# Substitutions in an antibody Fv modelled against an AraC/XylS-type domain

The target was a helix-turn-helix AraC/XylS-type domain-containing protein from unclassified Acidobacteriota. Its site was mostly helical, with two short loop segments, and mixed charged and hydrophobic side chains.

Target sequence: MKITDFIDNHPGKVDCNLDNICKQLGLALSGRQARRVFRRAMRIGFKEYLKKSRLAFAAEQLKKTTTVPIKAIAADAGYERTAEFGRSFKSLFLLSPTEFRAVWRQNKRAA

Starting Fv: VH: EVQLVESGGGLVRPGRSLRLSCTVSGFPVSDIAISWVRQAPGKGLEWISFINSKAYDSTKEYAASVKGRFTISRDDSKNIAYLQMNSLKTEDTAVYYCTRVTDTSGRFGPPGVLDVWGQGTTVTVSS VL: DIQMTQSPSSLSASVGDRVTITCRTSQDISSNLAWYQQKPGKAPKLLIFDAFMRYTGVPSRFSGSGSGTVFTLTISSLQPEDFAAYYCQQGYGFPLTFGQGTRLEIK

This is the structural model for those sequences.
């Protein structure tokens, strides 16, 4: 299935609307049909898959830099609100974005 | 703040049944993955059961030691997870912990970490 | 199943000492290892996840390292509240498995 290939190649630019993705890929599927096919193939809902992909992208950016503001990293990961980004990030990575960046730097120096 | 509180432990005879409850507060139970972990007196920790969040179709896993005898479930309206324990054996004697399981990989990998623990409830299976 | 072996099984140390606890796994688990502290009569508490990431509120004297099959927990300067049992746990696959534990006692 080729929706996952599209997401994996474009994590920071993926439209959350599967109808638009299907049109862009030339698939004869409605967004509802595409969600059903995605869930069957991937064993996870499309929304949760995209959320995890965006947060993973943000985590990689936090590892790379100490100077880019959290707001900018959130925006690059597709979040309009930094507070929503912070809560979602912590729910997945157990640390706030600020804590994650700080602990990553400490462990890199100590390793 | 997510909190987990176990209840339903007690003394039961071998071959009988008991249901443990894990009352969840601070987060919808359907949005988290839950495991049960037990600890026999003076022994280490043993993972025994898992139910994933609704986003992952609430898939379930069991340790071999309990598979076929124990059933994990949840009631989304009450915000409670359950462990139904049937055909209890003396080796099931332990403190039972309810835990939240979080996949911290940021990828679609295995469950990861037990980041929230309840205080435990004691089950004693004895003649 | 992934076997988890901790060493030592018990350890006596004094306040101020540096201690290291080792966890060995029967297969490569990448960085999917967590460390827990358990005091008598209490539930375990998460200390370290992803081999080296210190959980929020955990003192900086605790550090984790390793990847693959060998992992360590280090306490750089023991405090009185650190005398407890310690467990490693792999989160790589089901069944989730724990080390047998290390009991850290005051000398």
């Amino acid at each position: 299935m080729k929706i996952t290939d599209f997401i994996d190649n474009h994590p920071g630019k993926v439209d959350c609307n599967l109808d638009n993705i299907c049109k862009q890929l030339g698939l004869a599927l409605s967004g509802r049909q595409a969600r059903r096919v995605f869930r069957r193939a991937m064993r996870i809902g499309f929304k949760e898959y995209l959320k995890k992909s965006r947060l993973a992208f943000a985590a990689e950016q936090l590892k790379k830099t100490t100077t880019v503001p959290i707001k900018a990293i959130a925006a690059d990961a597709g979040y309009e609100r930094t507070a929503e980004f912070g809560r979602s990030f912590k729910s997945l990575f157990l640390l706030s974005p600020t804590e994650f960046r700080a602990v990553w730097r400490q462990n890199k120096r100590a390793a | 703040e997510v909190q987990l509180v176990e209840s339903g432990g007690g003394l039961v005879r071998p071959g009988r049944s008991l249901r443990l409850s894990c009352t969840v507060s601070g987060f919808p139970v359907s949005d988290i993955a839950i495991s049960w972990v037990r600890q026999a007196p003076g022994k280490g920790l043993e993972w025994i059961s898992f139910i994933n969040s609704k986003a992952y179709d609430s898939t379930k896993e069991y340790a071999a030691s309990v598979k076929g005898r124990f059933t994990i479930s949840r009631d989304d309206s009450k915000n409670i997870a359950y462990l139904q324990m049937n055909s209890l054996k003396t080796e099931d004697t332990a403190v039972y912990y309810c835990t939240r399981v979080t996949d911290t990989s940021g990828r679609f990998g295995p469950p990861g970490v037990l980041d929230v623990w309840g205080q435990g409830t004691t089950v004693t299976v004895s003649s | 199943d992934i076997q988890m072996t901790q060493s030592p099984s018990s350890l006596s140390a004094s306040v101020g000492d540096r201690v290291t606890i080792t966890c060995r796994t029967s297969q490569d688990i990448s960085s999917n290892l967590a460390w827990y502290q358990q005091k008598p009569g209490k539930a375990p508490k998460l200390l370290i996840f992803d081999a080296f990431m210190r959980y929020t509120g955990v003192p900086s004297r605790f550090s984790g390292s390793g990847s693959g099959t060998v992992f360590t927990l280090t306490i750089s300067s023991l405090q009185p509240e650190d005398f407890a049992a310690y467990y490693c746990q792999q989160g790589y696959g089901f069944p989730l498995t724990f080390g047998q534990g290390t009991r850290l006692e005051i000398k």

All structures, and all judgments of whether binding rose or fell, were computed rather than measured. Numbering runs sequentially along each chain. Each step was compared with the parent sequence, the best design up to that point.

## 1. Heavy D103Y and V113I

In CDR-H3, heavy D103 formed a salt bridge with target K52, and heavy V113 rested against target L94. Together, D103Y and V113I were predicted to weaken binding greatly and were discarded. No reliable pose emerged. Losing the charge pair or crowding L94 could each have been responsible.

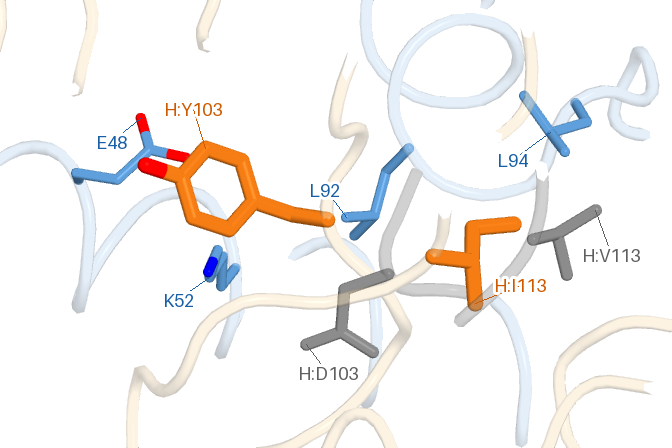
Heavy D103Y and V113I near target E48, K52, L92 and L94, with old side chains gray, new ones orange and target residues blue. These views use one predicted model apiece and draw its polar contacts as dashes; some don't hold up in repeat predictions, and the text doesn't count them.

## 2. Heavy D57G

Heavy D57, in CDR-H2, made a salt bridge with target R39. With D57G the Fv was less likely to bind, by the model, so aspartate stayed. The variant could not be placed confidently. Glycine offers arginine no countercharge and may also have loosened the loop.

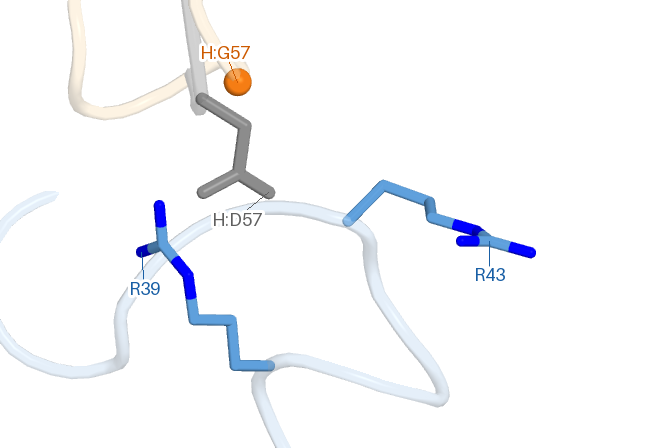
Heavy D57G with target R39 and R43.

## 3. Heavy D115H and light G93S

Heavy D115, in CDR-H3, lay against target L94, while light G93, in CDR-L3, had no lasting target contact. D115H with G93S was predicted to strengthen binding, and both entered the parent sequence.

Heavy H115 still touched L94, and light S93 stayed off the target. Heavy R100 gained a hydrogen bond to target S91, while light F49 lost target F93. A largely neutral ring may suit a leucine neighbour better than a carboxylate does, but neither substitution was tested alone.

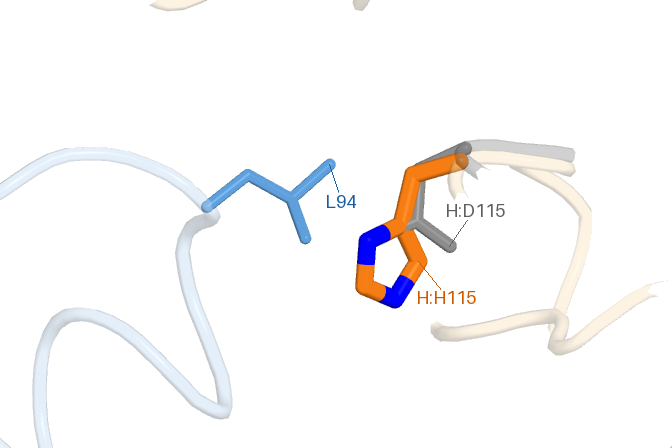
Heavy D115H with target L94.

## 4. Heavy Y56H

Heavy Y56, in CDR-H2, packed against target I44 and hydrogen-bonded to target K52. Y56H made the Fv more likely to bind, by the model, and was carried forward. Histidine kept both interactions. Its smaller polar ring may have fitted more easily, though the contacts did not explain the gain.

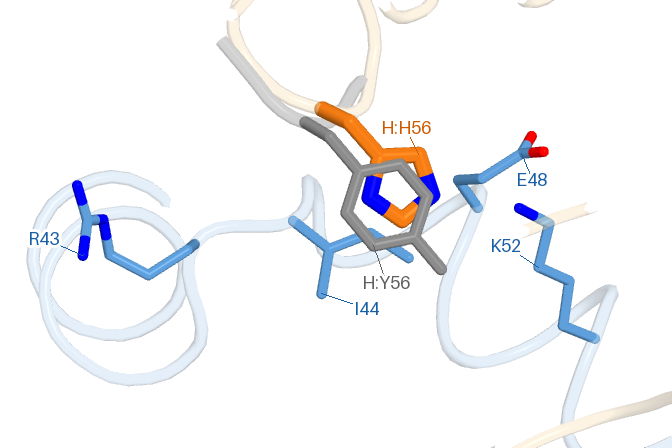
Heavy Y56H with target R43, I44, E48 and K52.

## 5. Heavy F108M and light Y55R

Heavy F108, in CDR-H3, nestled among target Y49, K52, S53 and L92, and light Y55, in CDR-L2, leaned on target L94. Combining F108M and Y55R was predicted to weaken binding sharply, and the parent sequence was retained. The model found no dependable pose. Two aromatic rings were lost and a charge was introduced where L94 had been covered, either of which might have disrupted packing.

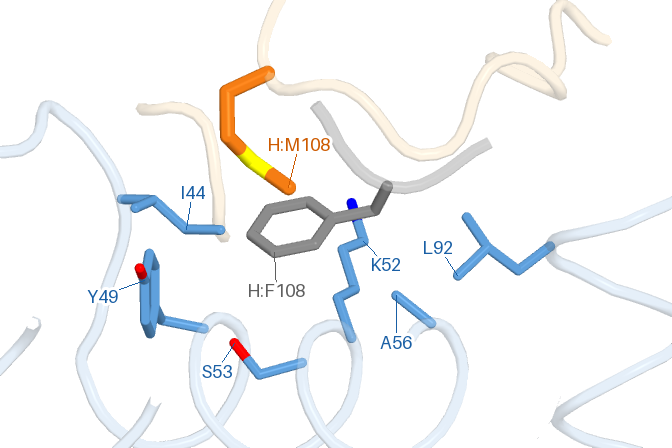
Heavy F108M, with the variant laid onto the earlier design's pose, among target I44, Y49, K52, S53, A56 and L92.

## 6. Light F52P

Light F52, in CDR-L2, touched target N107 and hydrogen-bonded to it through the backbone. By the model, F52P left the Fv less likely to bind, and it was not kept. Both contacts survived, and heavy T102 even gained packing against target L92. The contacts therefore gave no explanation, although proline may have strained the loop.

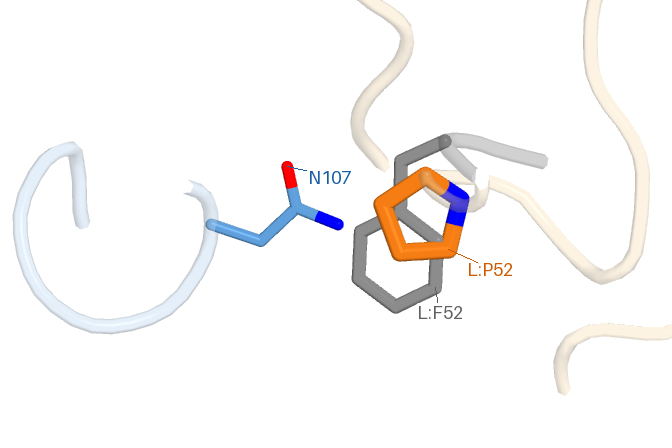
Light F52P with target N107.

## 7. Light F52T and F94L

Light F52 still had its packing and backbone bond with target N107, whereas light F94, in CDR-L3, made no consistent contact. F52T with F94L was predicted to strengthen binding, and the variant became the parent sequence.

Light T52 kept the backbone bond and replaced the packing with another hydrogen bond to N107. Light L94 remained off the target. Heavy R107 gained packing on target Y49, and heavy F108 reached target A56. A hydroxyl plausibly suits an asparagine amide better than a phenyl ring does, though F94L may have contributed indirectly.

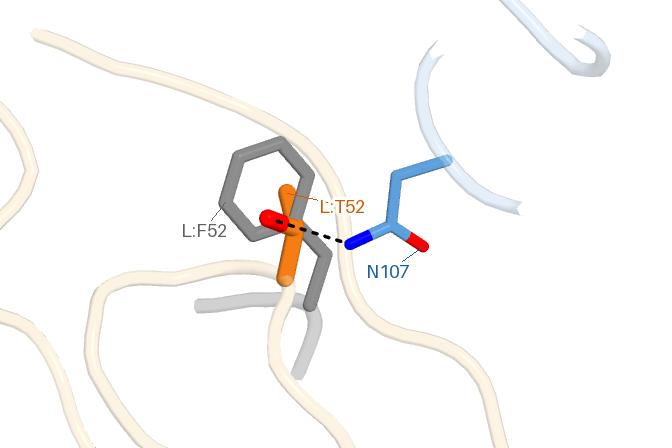
Light F52T with target N107.

## 8. Heavy H56R and light F49W

Heavy H56 contacted target I44 and K52, and light F49, a framework residue, lay on target L94 and L95. H56R with F49W made the Fv far less likely to bind, by the model, and both were dropped.

The pose shifted. Heavy R56 held no stable contact, light W49 sat on target F93 instead, and heavy F108 lost target L92. Arginine may have been repelled by K52, or the larger tryptophan may have displaced the Fv.

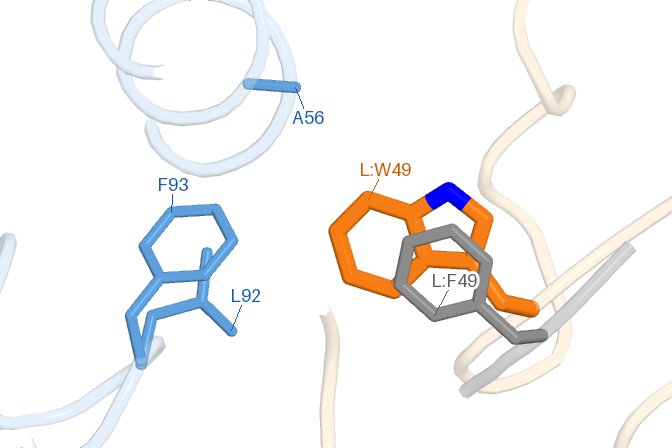
Light F49W, with the old binder laid onto the new pose, near target A56, L92 and F93.

## 9. Light T56F

Light T56, in CDR-L2, both touched target E99 and hydrogen-bonded to it. T56F was predicted to weaken binding substantially, so threonine remained. Phenylalanine kept the packing but lost the bond. This single substitution suggested that the carboxylate needed a hydrogen-bond donor rather than a bulky nonpolar neighbour.

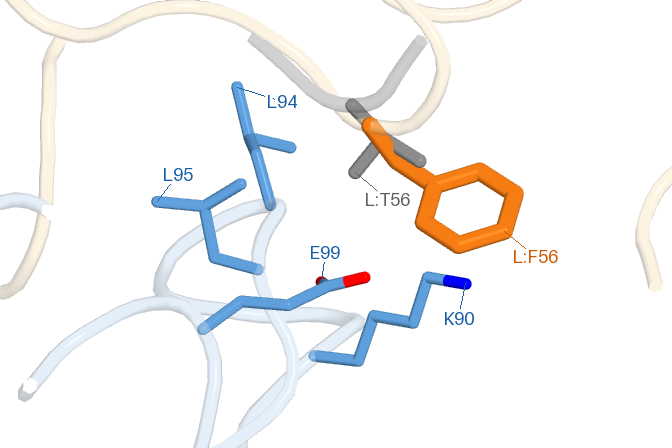
Light T56F with target K90, L94, L95 and E99.

## 10. Heavy R100S and light T56N

Heavy R100, in CDR-H3, hydrogen-bonded to target S91, as light T56 did to target E99. With R100S and T56N, the model rated the Fv much less likely to bind, and the parent sequence stood.

Heavy S100 no longer held the target, and light N56 only grazed target K90, L95 and E99. Heavy F108 lost target A56, and heavy P110 lost target L94. Serine was probably too short, and asparagine, although a donor, apparently lacked threonine's geometry. Their effects could not be separated.

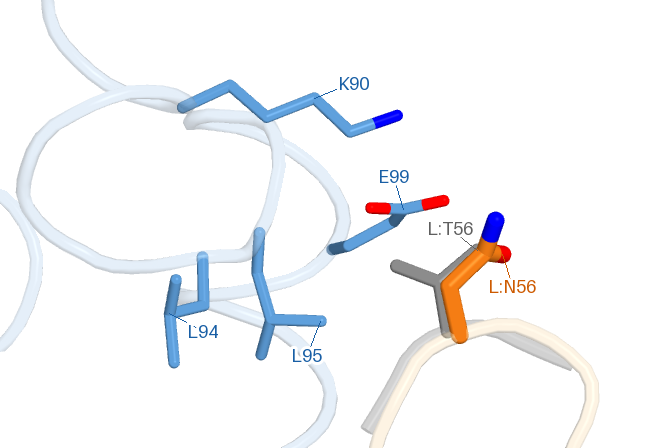
Light T56N with target K90, L94, L95 and E99.

## 11. Heavy R107Y and P110L

In CDR-H3, heavy R107 formed a salt bridge with target D8, packed against target M42 and Y49, and hydrogen-bonded to Y49. Heavy P110 rested on target F93 and L94. R107Y with P110L was predicted to weaken binding and was set aside.

Heavy Y107 touched M42, Y49 and target I44 and bonded to the M42 backbone, while heavy L110 kept proline's contacts. Heavy D103 regained its salt bridge with target K52, but heavy F108 lost target L92. The new contacts perhaps failed to offset losing the D8 charge pair or proline's rigidity.

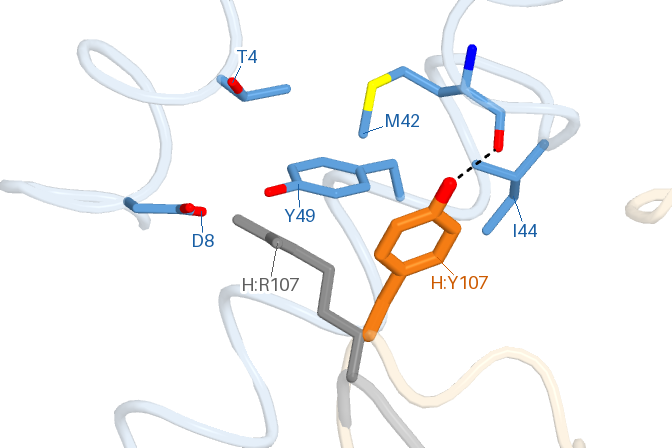
Heavy R107Y with target T4, D8, M42, I44 and Y49.

## 12. Heavy T102D

Heavy T102, in CDR-H3, sat against target L94. T102D alone made the Fv far less likely to bind, by the model, and was rejected.

Aspartate still touched L94, but surrounding contacts rearranged. Heavy R100 lost its bond to target S91, heavy R107 its packing on target Y49, and heavy A55 its backbone bond to target G45. In exchange, A55 bonded to target R39, heavy T104 met L94 and heavy F108 met target I44. The likely cost was desolvating a charge against leucine.

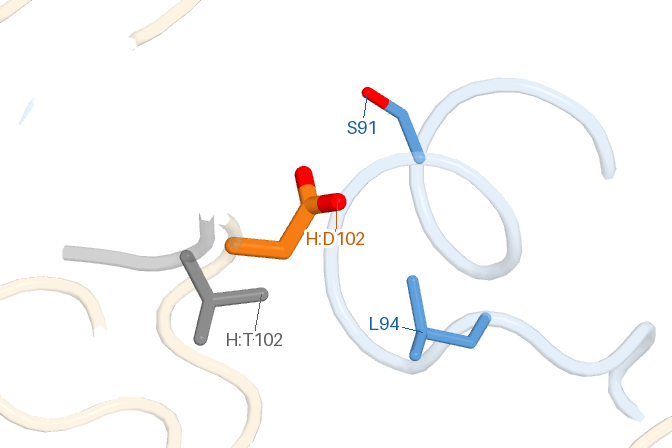
Heavy T102D with target S91 and L94.

## 13. Heavy P110Y and light M53H

Heavy P110 covered target F93 and L94, and light M53, in CDR-L2, packed against target F100 and V103. P110Y with M53H was predicted to weaken binding severely, and neither was adopted. The complex had no trustworthy pose. Tyrosine may have been too bulky for the loop, or histidine too polar for the surface that methionine had covered.

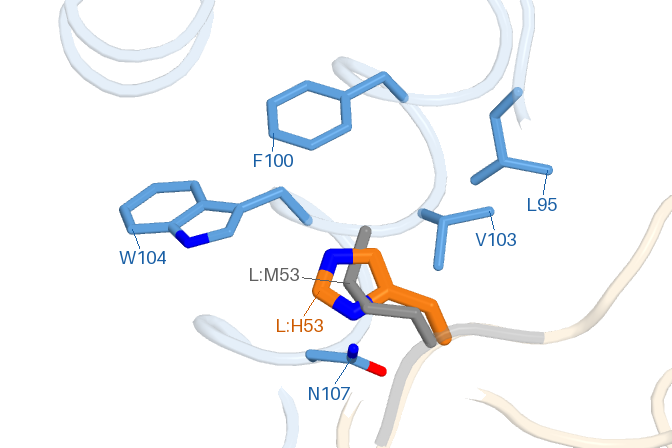
Light M53H, with the variant laid onto the earlier design's pose, near target L95, F100, V103, W104 and N107.

## 14. Light F49W and Y55Q

Light F49 and Y55 both lay on target L94, with F49 also reaching target L95. By the model, F49W with Y55Q was much less likely to bind, leaving the parent sequence unchanged.

Light W49 added target F93 to its contacts, light Q55 bonded to the L94 backbone, and heavy R100 gained a bond to the target S91 backbone. However, heavy R107, F108 and P110 lost packing on target Y49, A56 and L94, respectively. Extra bulk at light 49 or the missing ring at light 55 may have unseated CDR-H3. As in step 8, F49W was not isolated.

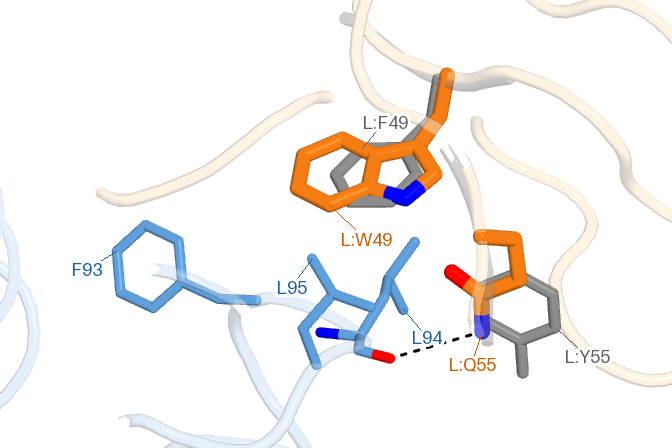
Light F49W and Y55Q with target F93, L94 and L95.

## 15. Heavy G109N and V113Q

In CDR-H3, heavy G109 brushed target L92 and F93, and heavy V113 packed against target L94. G109N with V113Q was predicted to weaken binding greatly and was not retained.

Neither new residue kept a stable contact. Heavy T104 gained F93 and L94, but heavy R107 lost packing on target Y49, and heavy F108 lost target S53 and A56. The loop may have depended on glycine's backbone freedom, valine's compact nonpolar shape, or both.

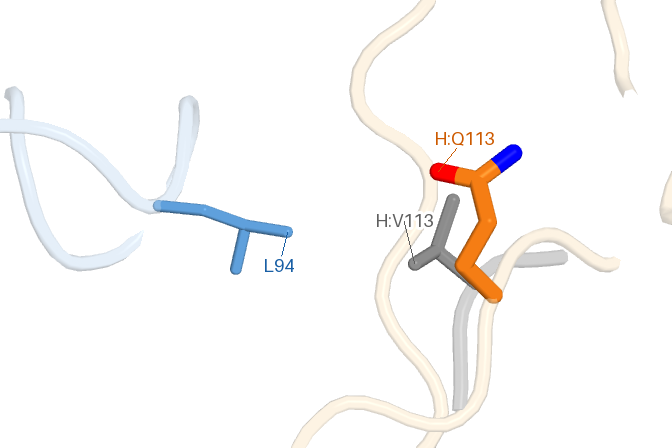
Heavy V113Q with target L94.

## The best design and what the target favored

The best design arose in step 7 and carried heavy Y56H and D115H with light F52T, G93S and F94L. It had a confidently modelled interface and was predicted to bind far more strongly than the starting Fv.

Final Fv: VH: EVQLVESGGGLVRPGRSLRLSCTVSGFPVSDIAISWVRQAPGKGLEWISFINSKAHDSTKEYAASVKGRFTISRDDSKNIAYLQMNSLKTEDTAVYYCTRVTDTSGRFGPPGVLHVWGQGTTVTVSS VL: DIQMTQSPSSLSASVGDRVTITCRTSQDISSNLAWYQQKPGKAPKLLIFDATMRYTGVPSRFSGSGSGTVFTLTISSLQPEDFAAYYCQQGYSLPLTFGQGTRLEIK

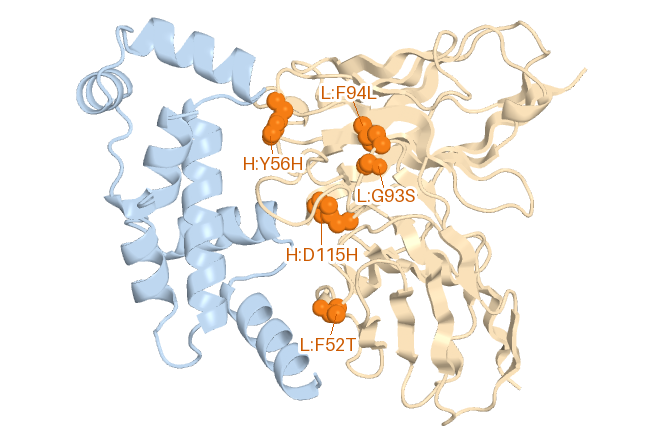
The whole final complex, with the target pale blue, the binder pale orange and side chains that differ from the start as orange spheres.

The predictions favored close, largely uncharged packing around target L94, supplied by heavy T102, P110, V113 and H115 and light F49 and Y55. The best design also kept aromatic heavy F108 between target Y49 and L92, and nonpolar light M53 on target F100 and V103.

Around this core, the predictions favored well-matched polar partners. Single substitutions supported aspartate at heavy 57 for target R39, histidine at heavy 56 for target I44 and K52, and threonine at light 56 for target E99. Paired substitutions gave weaker support to threonine at light 52 for target N107, and to arginines at heavy 100 and 107 for target S91 and D8.

The predictions argued most directly against a carboxylate at heavy 102, glycine at heavy 57, phenylalanine at light 56 and proline at light 52. Larger or more polar residues around target L94 were generally disfavored too, though mostly tested in pairs, and added contacts did not reliably raise predicted binding.